The target was the archaeal UPF0147 protein Ferp_1430.

Target sequence: MNEALKNALDILNKIIHDDSVPRNVRRVASEIKEELSSGENIAVKAATAISTLEELSADPNLPMHVRTMIWNLTSQLERLAVE

Starting antibody Fv, with heavy and light chains each numbered sequentially: VH: QVQLQESGPGLVKPSETLSLTCTVSGGSISSRNYYWGWIRQPPGKGLEWIGSIHSSGLTDYNPSLKSRVTISVDTSKNQFSLKMNSMTAADTAVYYCARLHEKPISPGSSQSYLFVDYWGQGTLVTVSS VL: QSALTQPPSVSGAPGQRVAISCTGSSANIGAGRYVHWYQQLPRTAPKLLIYGNNNRPSGVPDRFSGSQSGTSASLVITGLQPEDEADYFCQSDDQYSSAVVFGTGTKVTVL

The predicted pose of the binder on its target:
């Protein structure tokens, strides 16, 4: 398994199971996890995920710790999108 | 138009497991803005949310019931289900399946609200020896 | 964990105005969470009446309206009709835990 993919899935699982993360952010994380777990078209799916996460990050009311999780996730997804 | 139909036994013995299925027609269970939920109503009493599931597998449960509830989805059958262990007489109720609509509070907000836009007909489950 | 508080019953004559309160806490309505309302006619499933505090879905008469202030919300029925006799439930949620919480329910009686 690609190390960036493993790290992305680990961060996604943390987001999904963290009750301090807003529900719709947890839903987006769950969708991204499902897509990446298929093993197909990973680079395209990672690029799509980055776009979705950037939209969520535009909310000034997003809790700072959630924003940090999203930045870390985006860093891993960027490595997947260039491959 | 979306329709929800509960199916399952109407009678469950104490300590046994309730198993209910909800069949969704007129719409896809995989639509991303919807959660699929179970809500119950003891006879003559109010409504209690049991839990919900998103087609991606994300689940949330009422904390008071979480230890004995499992909700699952089968996208190939356009169905979702409820299992509730260790049933007692206090669990006698009409059980509804429901579609919950998630909407952002404002465009681009990380905050959203969740309401029931479609209810099933309900099925009475009696827990009796 | 606590249900939203509603009066057990309200009544009015046909044509009159009735109001149903829904009181929550700083953890839900007071935190800006929206309130939704459901009508349940006898022996039927509930039906969505108002969502997002004050939005009426298609098919709901404009004599039904909703509002929210502080830790409370209100459903108002003007021009009360005999067919409005039903149970009414409010509902809110917690966007983090996804906990959905219903009100205790109000029976509306048309005199």
């Amino acid at each position: 398994m690609n190390e960036a993919l493993k790290n992305a899935l680990d961060i996604l699982n943390k987001i999904i199971h963290d009750d301090s993360v807003p529900r719709n952010v947890r839903r987006v994380a769950s969708e991204i996890k499902e897509e990446l777990s298929s093993g197909e078209n990973i680079a395209v799916k990672a690029a799509t995920a980055i776009s979705t996460l950037e939209e969520l990050s535009a909310d000034p009311n997003l809790p700072m710790h959630v924003r940090t999780m999203i930045w870390n996730l985006t860093s891993q997804l960027e490595r997947l999108a260039v491959e | 138009q979306v329709q929800l139909q509960e199916s399952g036994p109407g009678l469950v013995k104490p300590s046994e497991t309730l198993s209910l299925t909800c069949t969704v027609s007129g719409g896809s269970i995989s639509s991303r803005n919807y959660y699929w939920g179970w809500i119950r109503q003891p006879p003559g009493k109010g409504l209690e949310w049991i839990g919900s599931i998103h087609s991606s597998g994300l689940t949330d449960y009422n904390p008071s019931l979480k230890s004995r509830v499992t909700i699952s989805v089968d996208t190939s059958k356009n169905q979702f289900s409820l299992k509730m262990n260790s049933m007692t007489a206090a669990d006698t109720a009409v059980y509804y399946c429901a579609r919950l609509h998630e909407k952002p509070i404002s465009p681009g907000s990380s905050q959203s609200y969740l309401f029931v836009d479609y209810w099933g007909q309900g099925t009475l489950v009696t827990v009796s020896s | 964990q606590s249900a939203l508080t509603q009066p057990p019953s309200v009544s009015g004559a046909p044509g009159q105005r009735v109001a149903i309160s829904c009181t929550g806490s700083s953890a839900n309505i007071g935190a800006g969470r929206y309130v939704h309302w459901y009508q349940q006619l006898p022996r039927t499933a509930p039906k969505l009446l108002i969502y997002g505090n004050n939005n009426r879905p298609s098919g709901v008469p404009d004599r039904f309206s909703g509002s929210q202030s502080g830790t409370s919300a209100s459903l108002v029925i003007t021009g009360l009709q005999p067919e409005d006799e039903a149970d009414y439930f409010c509902q809110s949620d917690d966007q983090y835990s996804s906990a959905v919480v219903f009100g205790t329910g109000t029976k509306v009686t048309v005199l």

Nothing was measured experimentally; all structures and effects on binding were computed predictions.

## Step 1

Heavy Leu58→Pro + His101→Tyr + Ser109→Gly was predicted to make a far looser binder than the parent sequence, which was kept. Heavy Leu58 had rested against target Arg26 and Arg27, heavy Ser109 had made a backbone hydrogen bond to target Asn24, and heavy His101 had lacked a stable contact. The variant could not be placed reliably, so no single replacement could be blamed.

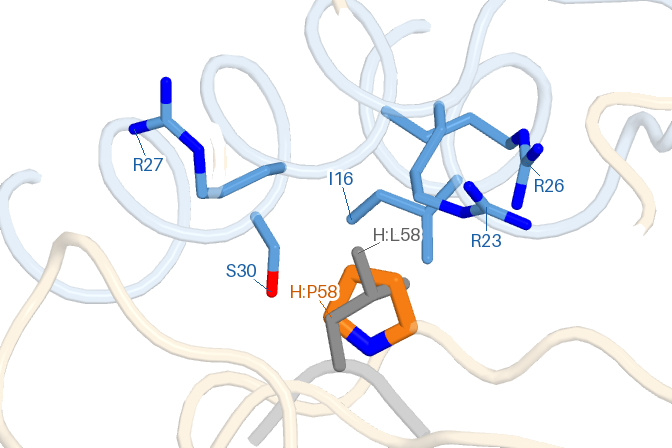
Heavy Leu58→Pro, with the old side chain in gray, the new in orange, and target residues including Arg26, Arg27 and Ser30 in blue. Each close-up shows one of several predicted models, with close polar atoms joined by dashes; the description keeps to bonds found in a majority of the models.

## Step 2

For heavy Leu58→Thr + light Gln95→Arg, the result was a large loss of predicted binding, and the parent sequence stood. No dependable complex emerged. Threonine may have supplied less nonpolar surface against target Arg26 and Arg27. Light Gln95 had bonded backbone to backbone with target Arg23, so arginine there may also have introduced repulsion.

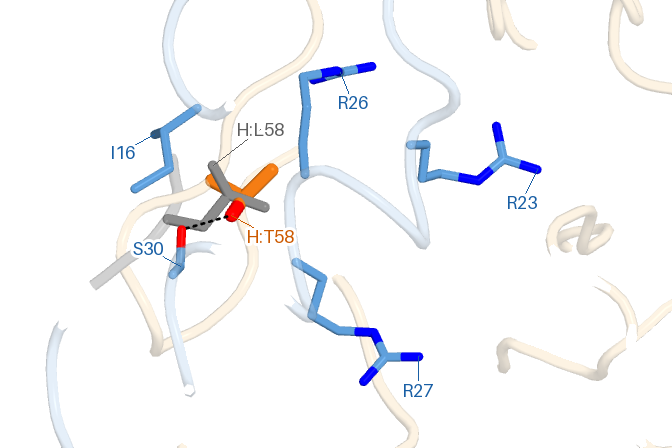
Heavy Leu58→Thr beside target Arg26, Arg27 and Ser30.

## Step 3

Evaluation of heavy Ser106→Tyr suggested better predicted binding, and the variant became the parent sequence. The serine had made no lasting contact, whereas tyrosine lay against target Asp59 and hydrogen-bonded to both Asp59 and Asn61. Its long, hydroxyl-tipped side chain apparently reached a polar target loop that serine could not.

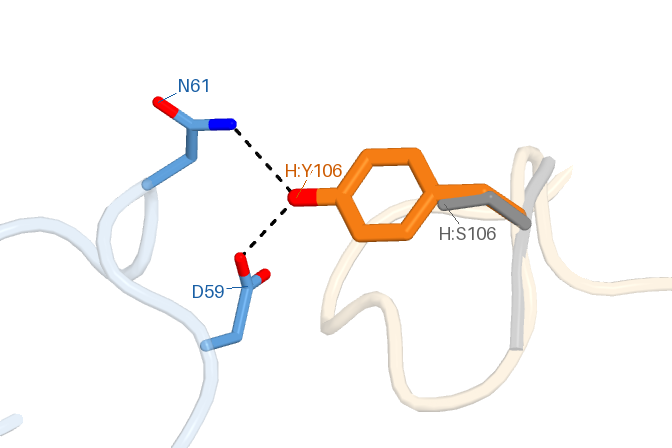
Heavy Ser106→Tyr with target Asp59 and Asn61.

## Step 4

The binder bearing heavy Arg32→Tyr + heavy His54→Glu + light Ser98→Glu was expected to hold the target less well than the parent sequence, and was dropped. Heavy Glu54 formed a salt bridge with target Arg27, and light Glu98 one with target Arg23. However, heavy positions 32 and 54 both lost contact with target Glu31, and heavy Ser56 lost its hydrogen bonds to target Ser30. The added charge pairs apparently did not compensate.

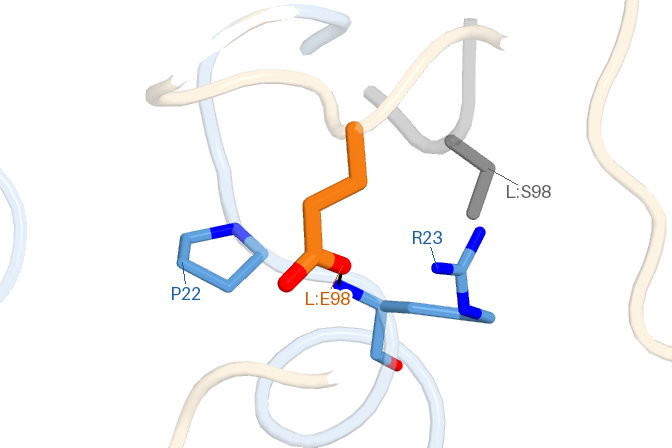
Light Ser98→Glu near target Pro22 and Arg23, with the old binder superimposed on the new pose.

## Step 5

With heavy Asp60→Glu + heavy Leu114→Asp + light Ser98→Met, predicted affinity fell sharply, and the parent sequence was retained. Heavy Glu60 kept the salt bridge to target Arg26 and added one to Arg23. That arginine also gained packing from light Met98 and paired with heavy Asp114 instead of resting on leucine. Burying a carboxylate may have been costly, as may the loss of a hydrogen bond between heavy Ser56 and target Ser30.

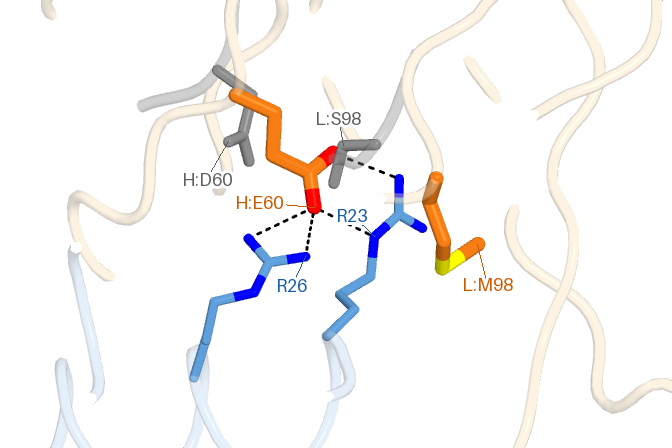
Heavy Asp60→Glu + light Ser98→Met with target Arg23 and Arg26.

## Step 6

Modelling suggested that heavy Ser55→Asp + Ser109→Gly + Leu114→Val greatly loosened binding, and the set was discarded. In the parent sequence these positions had, respectively, grazed target Glu34, bonded to Asn24 and packed against Arg23. The variant had no trustworthy placement, so repulsion from target Glu34 and poorer cover for Arg23 remained conjectures.

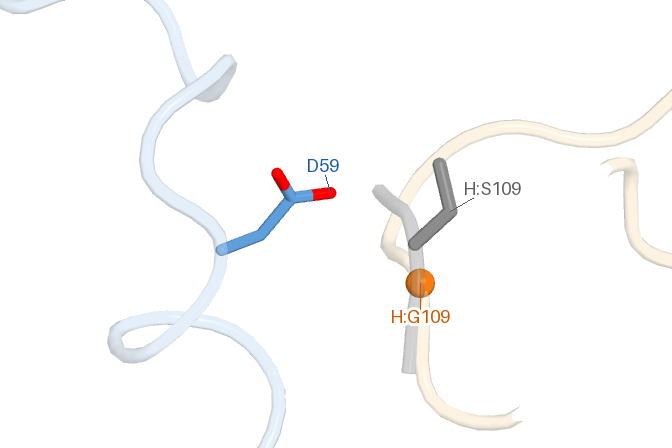
Heavy Ser109→Gly near target Asp59.

## Step 7

Heavy Tyr113→Val + heavy Leu114→Trp + light Asp93→Tyr was predicted to give a much looser binder than the parent sequence, and was not adopted. Heavy Trp114 still packed against target Arg23, but heavy Val113 lost the tyrosine's faint contact with it. The arginine lost its salt bridges to light Asp93 and heavy Glu102 while gaining one to heavy Asp60. Trading an acid for aromatic bulk plausibly suited it poorly.

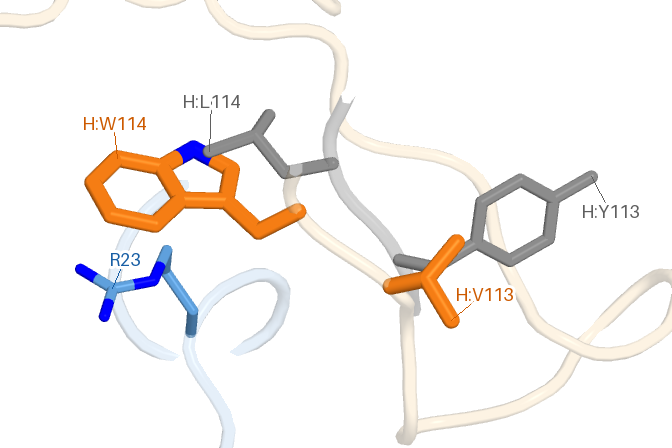
Heavy Leu114→Trp + Tyr113→Val beside target Arg23.

## Step 8

For heavy Tyr35→Trp + Ser56→Thr + Pro104→Leu, the result was a gain in computed binding, and all three entered the parent sequence. Heavy Trp35 lay against target Arg23 and Arg27, as tyrosine had. Heavy Thr56 kept the side-chain hydrogen bond to target Ser30, though not the backbone one, and heavy Leu104 brushed target Asn24, which proline had not engaged.

Elsewhere, new packing appeared against target Pro22, Arg27 and Ser30, while some polar links disappeared, including the bridge from heavy Glu102 to target Arg23. A closer overall fit may have explained the gain, but no replacement was tested alone.

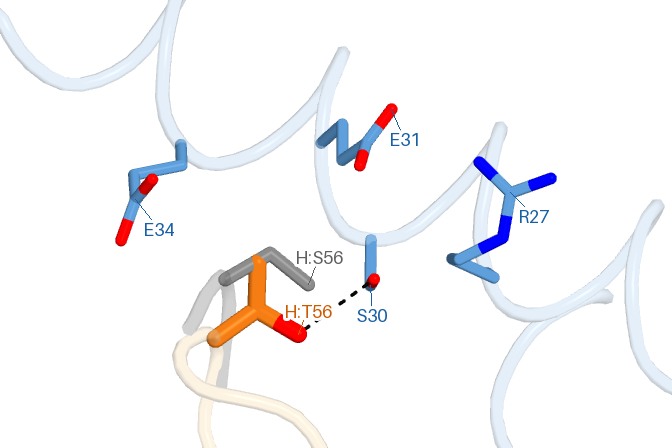
Heavy Ser56→Thr with target Arg27, Ser30, Glu31 and Glu34.

## Step 9

Evaluation of heavy His54→Tyr + Ser112→Asp pointed to better predicted binding, and both were carried into the parent sequence. Heavy Tyr54 preserved the packing against target Arg27 and Glu31 and added a hydrogen bond to Glu31. Heavy Asp112 exchanged serine's hydrogen bonds to target Arg23 for a salt bridge. Each offered complementary chemistry to an existing partner, and either could have contributed.

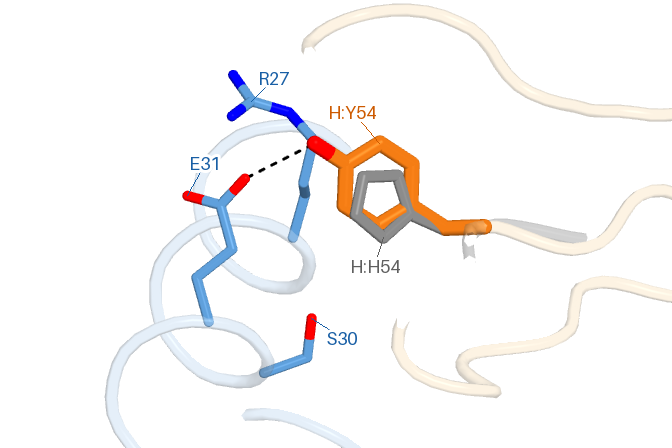
Heavy His54→Tyr with target Arg27, Ser30 and Glu31.

## Step 10

The binder bearing heavy Thr56→Ala was predicted to adhere less well than the parent sequence, so threonine stayed. Alanine still touched target Ser30 but lost the hydrogen bond to it and the packing against Glu31. This isolated replacement suggested that threonine's hydroxyl, its bulk, or both mattered against the target helix.

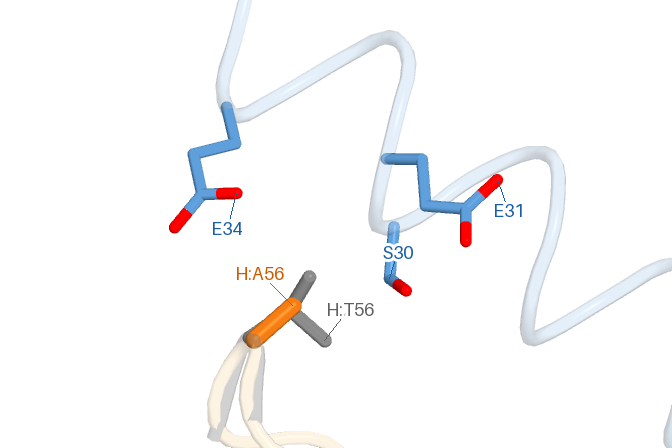
Heavy Thr56→Ala beside target Ser30, Glu31 and Glu34.

## Step 11

With heavy Tyr106→His, predicted affinity stayed about level, and the parent sequence was kept. Histidine maintained none of tyrosine's contacts with target Asp59 and Asn61. However, heavy Ser109 gained a hydrogen bond to target Asp59 and heavy Ser110 packed against it, so neighbouring residues may have made up the difference.

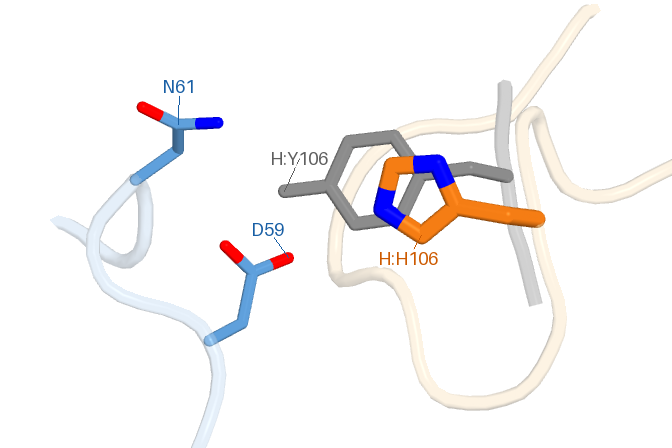
Heavy Tyr106→His with target Asp59 and Asn61.

## Step 12

The modelled complex suggested that heavy Asp60→Glu left binding essentially unchanged, and the parent sequence kept aspartate. The longer acid retained the salt bridge to target Arg26 and also bridged to Arg23, which perhaps had enough acidic partners already. Although the background differed, this hinted that the loss in step 5 arose from the other replacements or the combination.

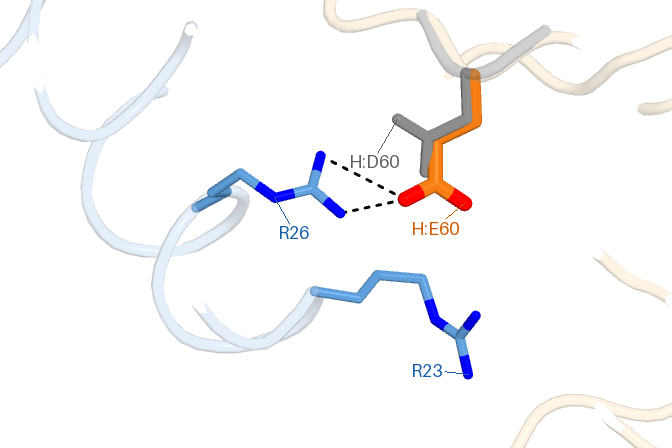
Heavy Asp60→Glu with target Arg23 and Arg26.

## Step 13

Light Ser97→Met was predicted to make the binder neither tighter nor looser than the parent sequence, and was not retained. Serine had only skimmed target Asp19, whereas methionine lay against target Pro22 and Arg23 and made a backbone hydrogen bond to the latter. The contacts did not explain the lack of benefit.

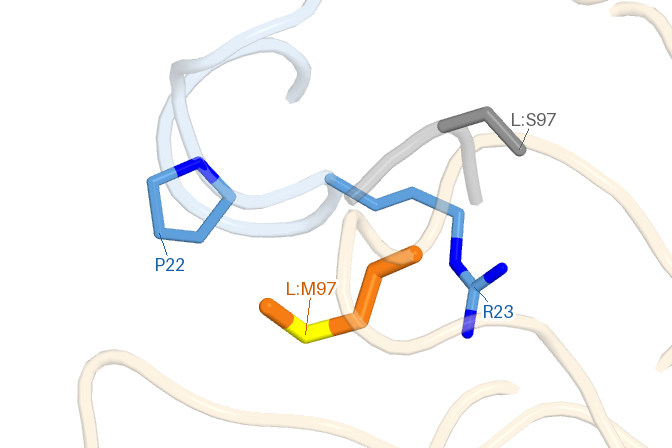
Light Ser97→Met near target Pro22 and Arg23, with the old binder superimposed on the new pose.

## Step 14

For heavy Asp60→Ser + Asp112→Leu, the result was a large loss of computed binding relative to the parent sequence, which stood. The replacements removed salt bridges to target Arg26 and Arg23, respectively. Heavy Ser60 scarcely reached the target, heavy Leu112 made no persistent contact, and heavy Tyr106 disengaged from target Asp59 and Asn61. Removing two acids probably undermined recognition of this basic surface, though their shares were not separated.

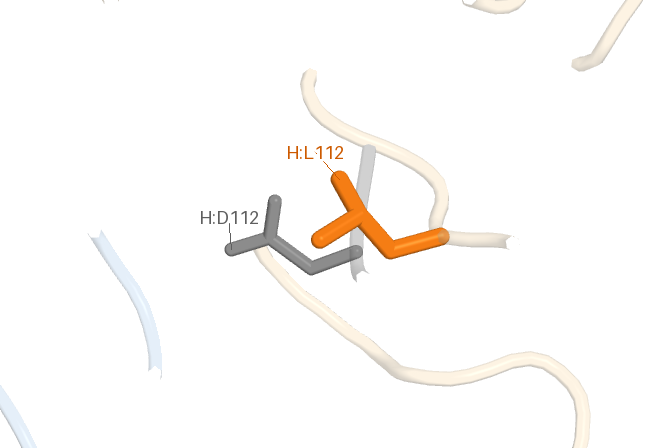
Heavy Asp112→Leu, with the old binder superimposed on the new pose and no target residue near enough to draw.

## Step 15

With heavy Tyr54→Arg + Tyr106→Trp + Asp112→Val, expected affinity fell far below that of the parent sequence, and the variant was rejected. Its position on the target was uncertain. Heavy Arg54 might have been repelled by target Arg27, heavy Trp106 lacked the hydroxyl that had served target Asp59 and Asn61, and heavy Val112 could not form a salt bridge with target Arg23.

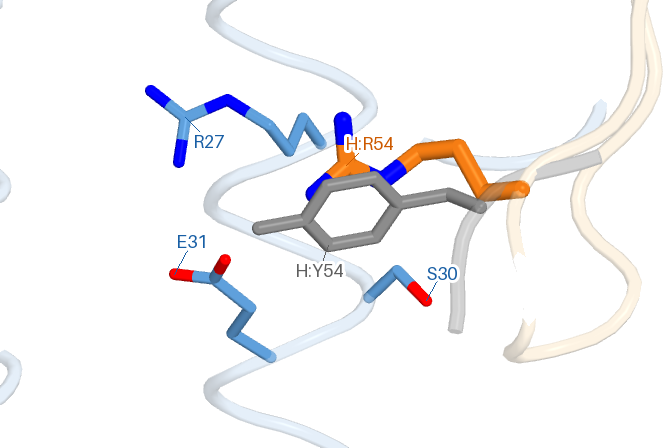
Heavy Tyr54→Arg beside target Arg27, Ser30 and Glu31.

## Step 16

The modelled complex suggested that heavy Tyr54→His + Thr56→Ala + Ser109→Gly loosened binding, leaving the parent sequence in place. Heavy His54 touched target Arg27 but not Glu31, and heavy Ala56 lost the hydrogen bond to target Ser30. Heavy Gly109 preserved the backbone bond to target Asn24, which needed no side chain. A poorer grip on the helix was a plausible cause, consistent with step 10.

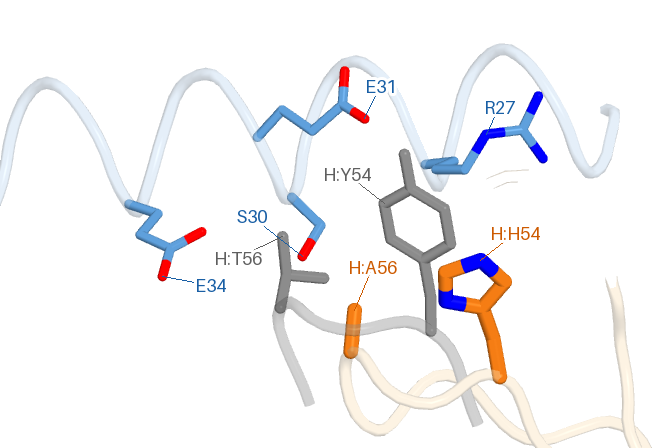
Heavy Tyr54→His + Thr56→Ala with target Arg27, Ser30, Glu31 and Glu34.

## Step 17

Heavy Tyr54→His + heavy Thr56→Ser + light Val100→Leu was predicted to yield a looser binder than the parent sequence, and was set aside. Heavy Ser56 kept threonine's contacts, and light Leu100 newly grazed target Arg23. Heavy His54 retained the packing but lost the hydrogen bond to target Glu31, the clearest candidate explanation, although it was not isolated.

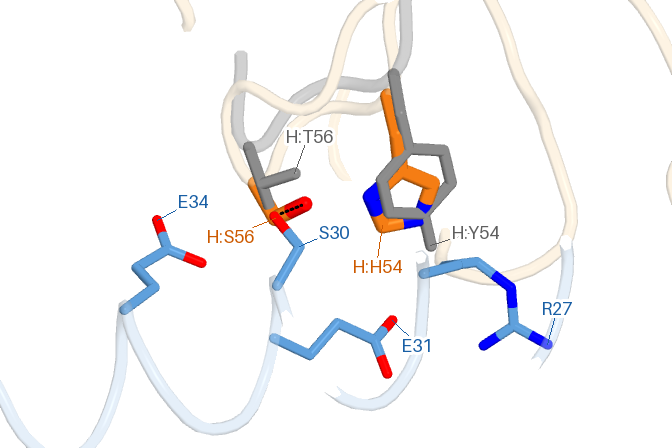
Heavy Thr56→Ser + Tyr54→His with target Arg27, Ser30, Glu31 and Glu34.

## Step 18

The binder bearing heavy Leu58→Tyr + Gly108→Ala was expected to hold the target far less well than the parent sequence, and was discarded. Heavy Tyr58 hydrogen-bonded to target Arg26 and the Ile16 backbone but gave up leucine's packing against Arg27 and Ser30. Heavy Ala108, like glycine, made only glancing contacts around target Glu55 and Asp59. Lost packing or reduced loop flexibility may have outweighed the new bonds.

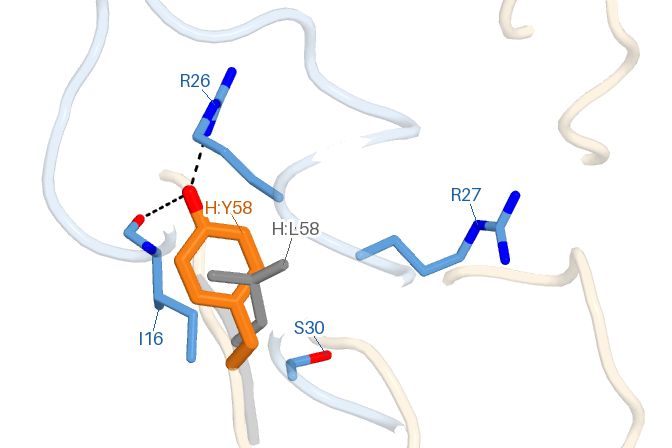
Heavy Leu58→Tyr with target Ile16, Arg26, Arg27 and Ser30.

## The resulting design

The best design was that of step 9, predicted to bind far better than the starting Fv through a confidently modelled interface. It carried heavy Tyr35→Trp + His54→Tyr + Ser56→Thr + Pro104→Leu + Ser106→Tyr + Ser112→Asp, with the light chain unchanged.

Final sequence: VH: QVQLQESGPGLVKPSETLSLTCTVSGGSISSRNYWWGWIRQPPGKGLEWIGSIYSTGLTDYNPSLKSRVTISVDTSKNQFSLKMNSMTAADTAVYYCARLHEKLIYPGSSQDYLFVDYWGQGTLVTVSS VL: QSALTQPPSVSGAPGQRVAISCTGSSANIGAGRYVHWYQQLPRTAPKLLIYGNNNRPSGVPDRFSGSQSGTSASLVITGLQPEDEADYFCQSDDQYSSAVVFGTGTKVTVL

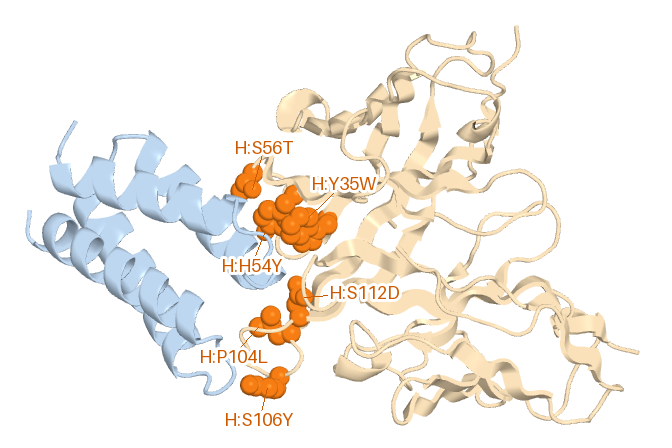
The whole final complex, with the target in pale blue, the binder in pale orange, and side chains differing from the start as orange spheres.

## What the predictions favored

The predictions favored meeting the target's arginines with both acids and nonpolar surface. Heavy Asp112 and light Asp93 paired with target Arg23, while heavy Trp35 and Leu114 packed against it. Target Arg26 was served about equally by aspartate or glutamate at heavy position 60, and target Arg27 paired with heavy Glu102.

Along the same target helix, the preferred arrangement had a hydrogen-bonding aromatic at heavy position 54 for Glu31, a small hydroxyl-bearing residue such as threonine at heavy 56 for Ser30, and leucine at heavy 58. The target loop at Asp59 and Asn61 was engaged by heavy Ser110 and Tyr106, although histidine at heavy 106 did about as well.

The predictions argued against alanine at heavy position 56 and against removing the acids facing target Arg23 and Arg26. Every variant that replaced heavy Leu58 or Leu114 also fared far worse, although these leucines, like the acids, were only ever removed alongside other replacements. Extra salt bridges or hydrogen bonds did not by themselves ensure better predicted binding, and the favored designs added contacts while largely preserving the existing packing.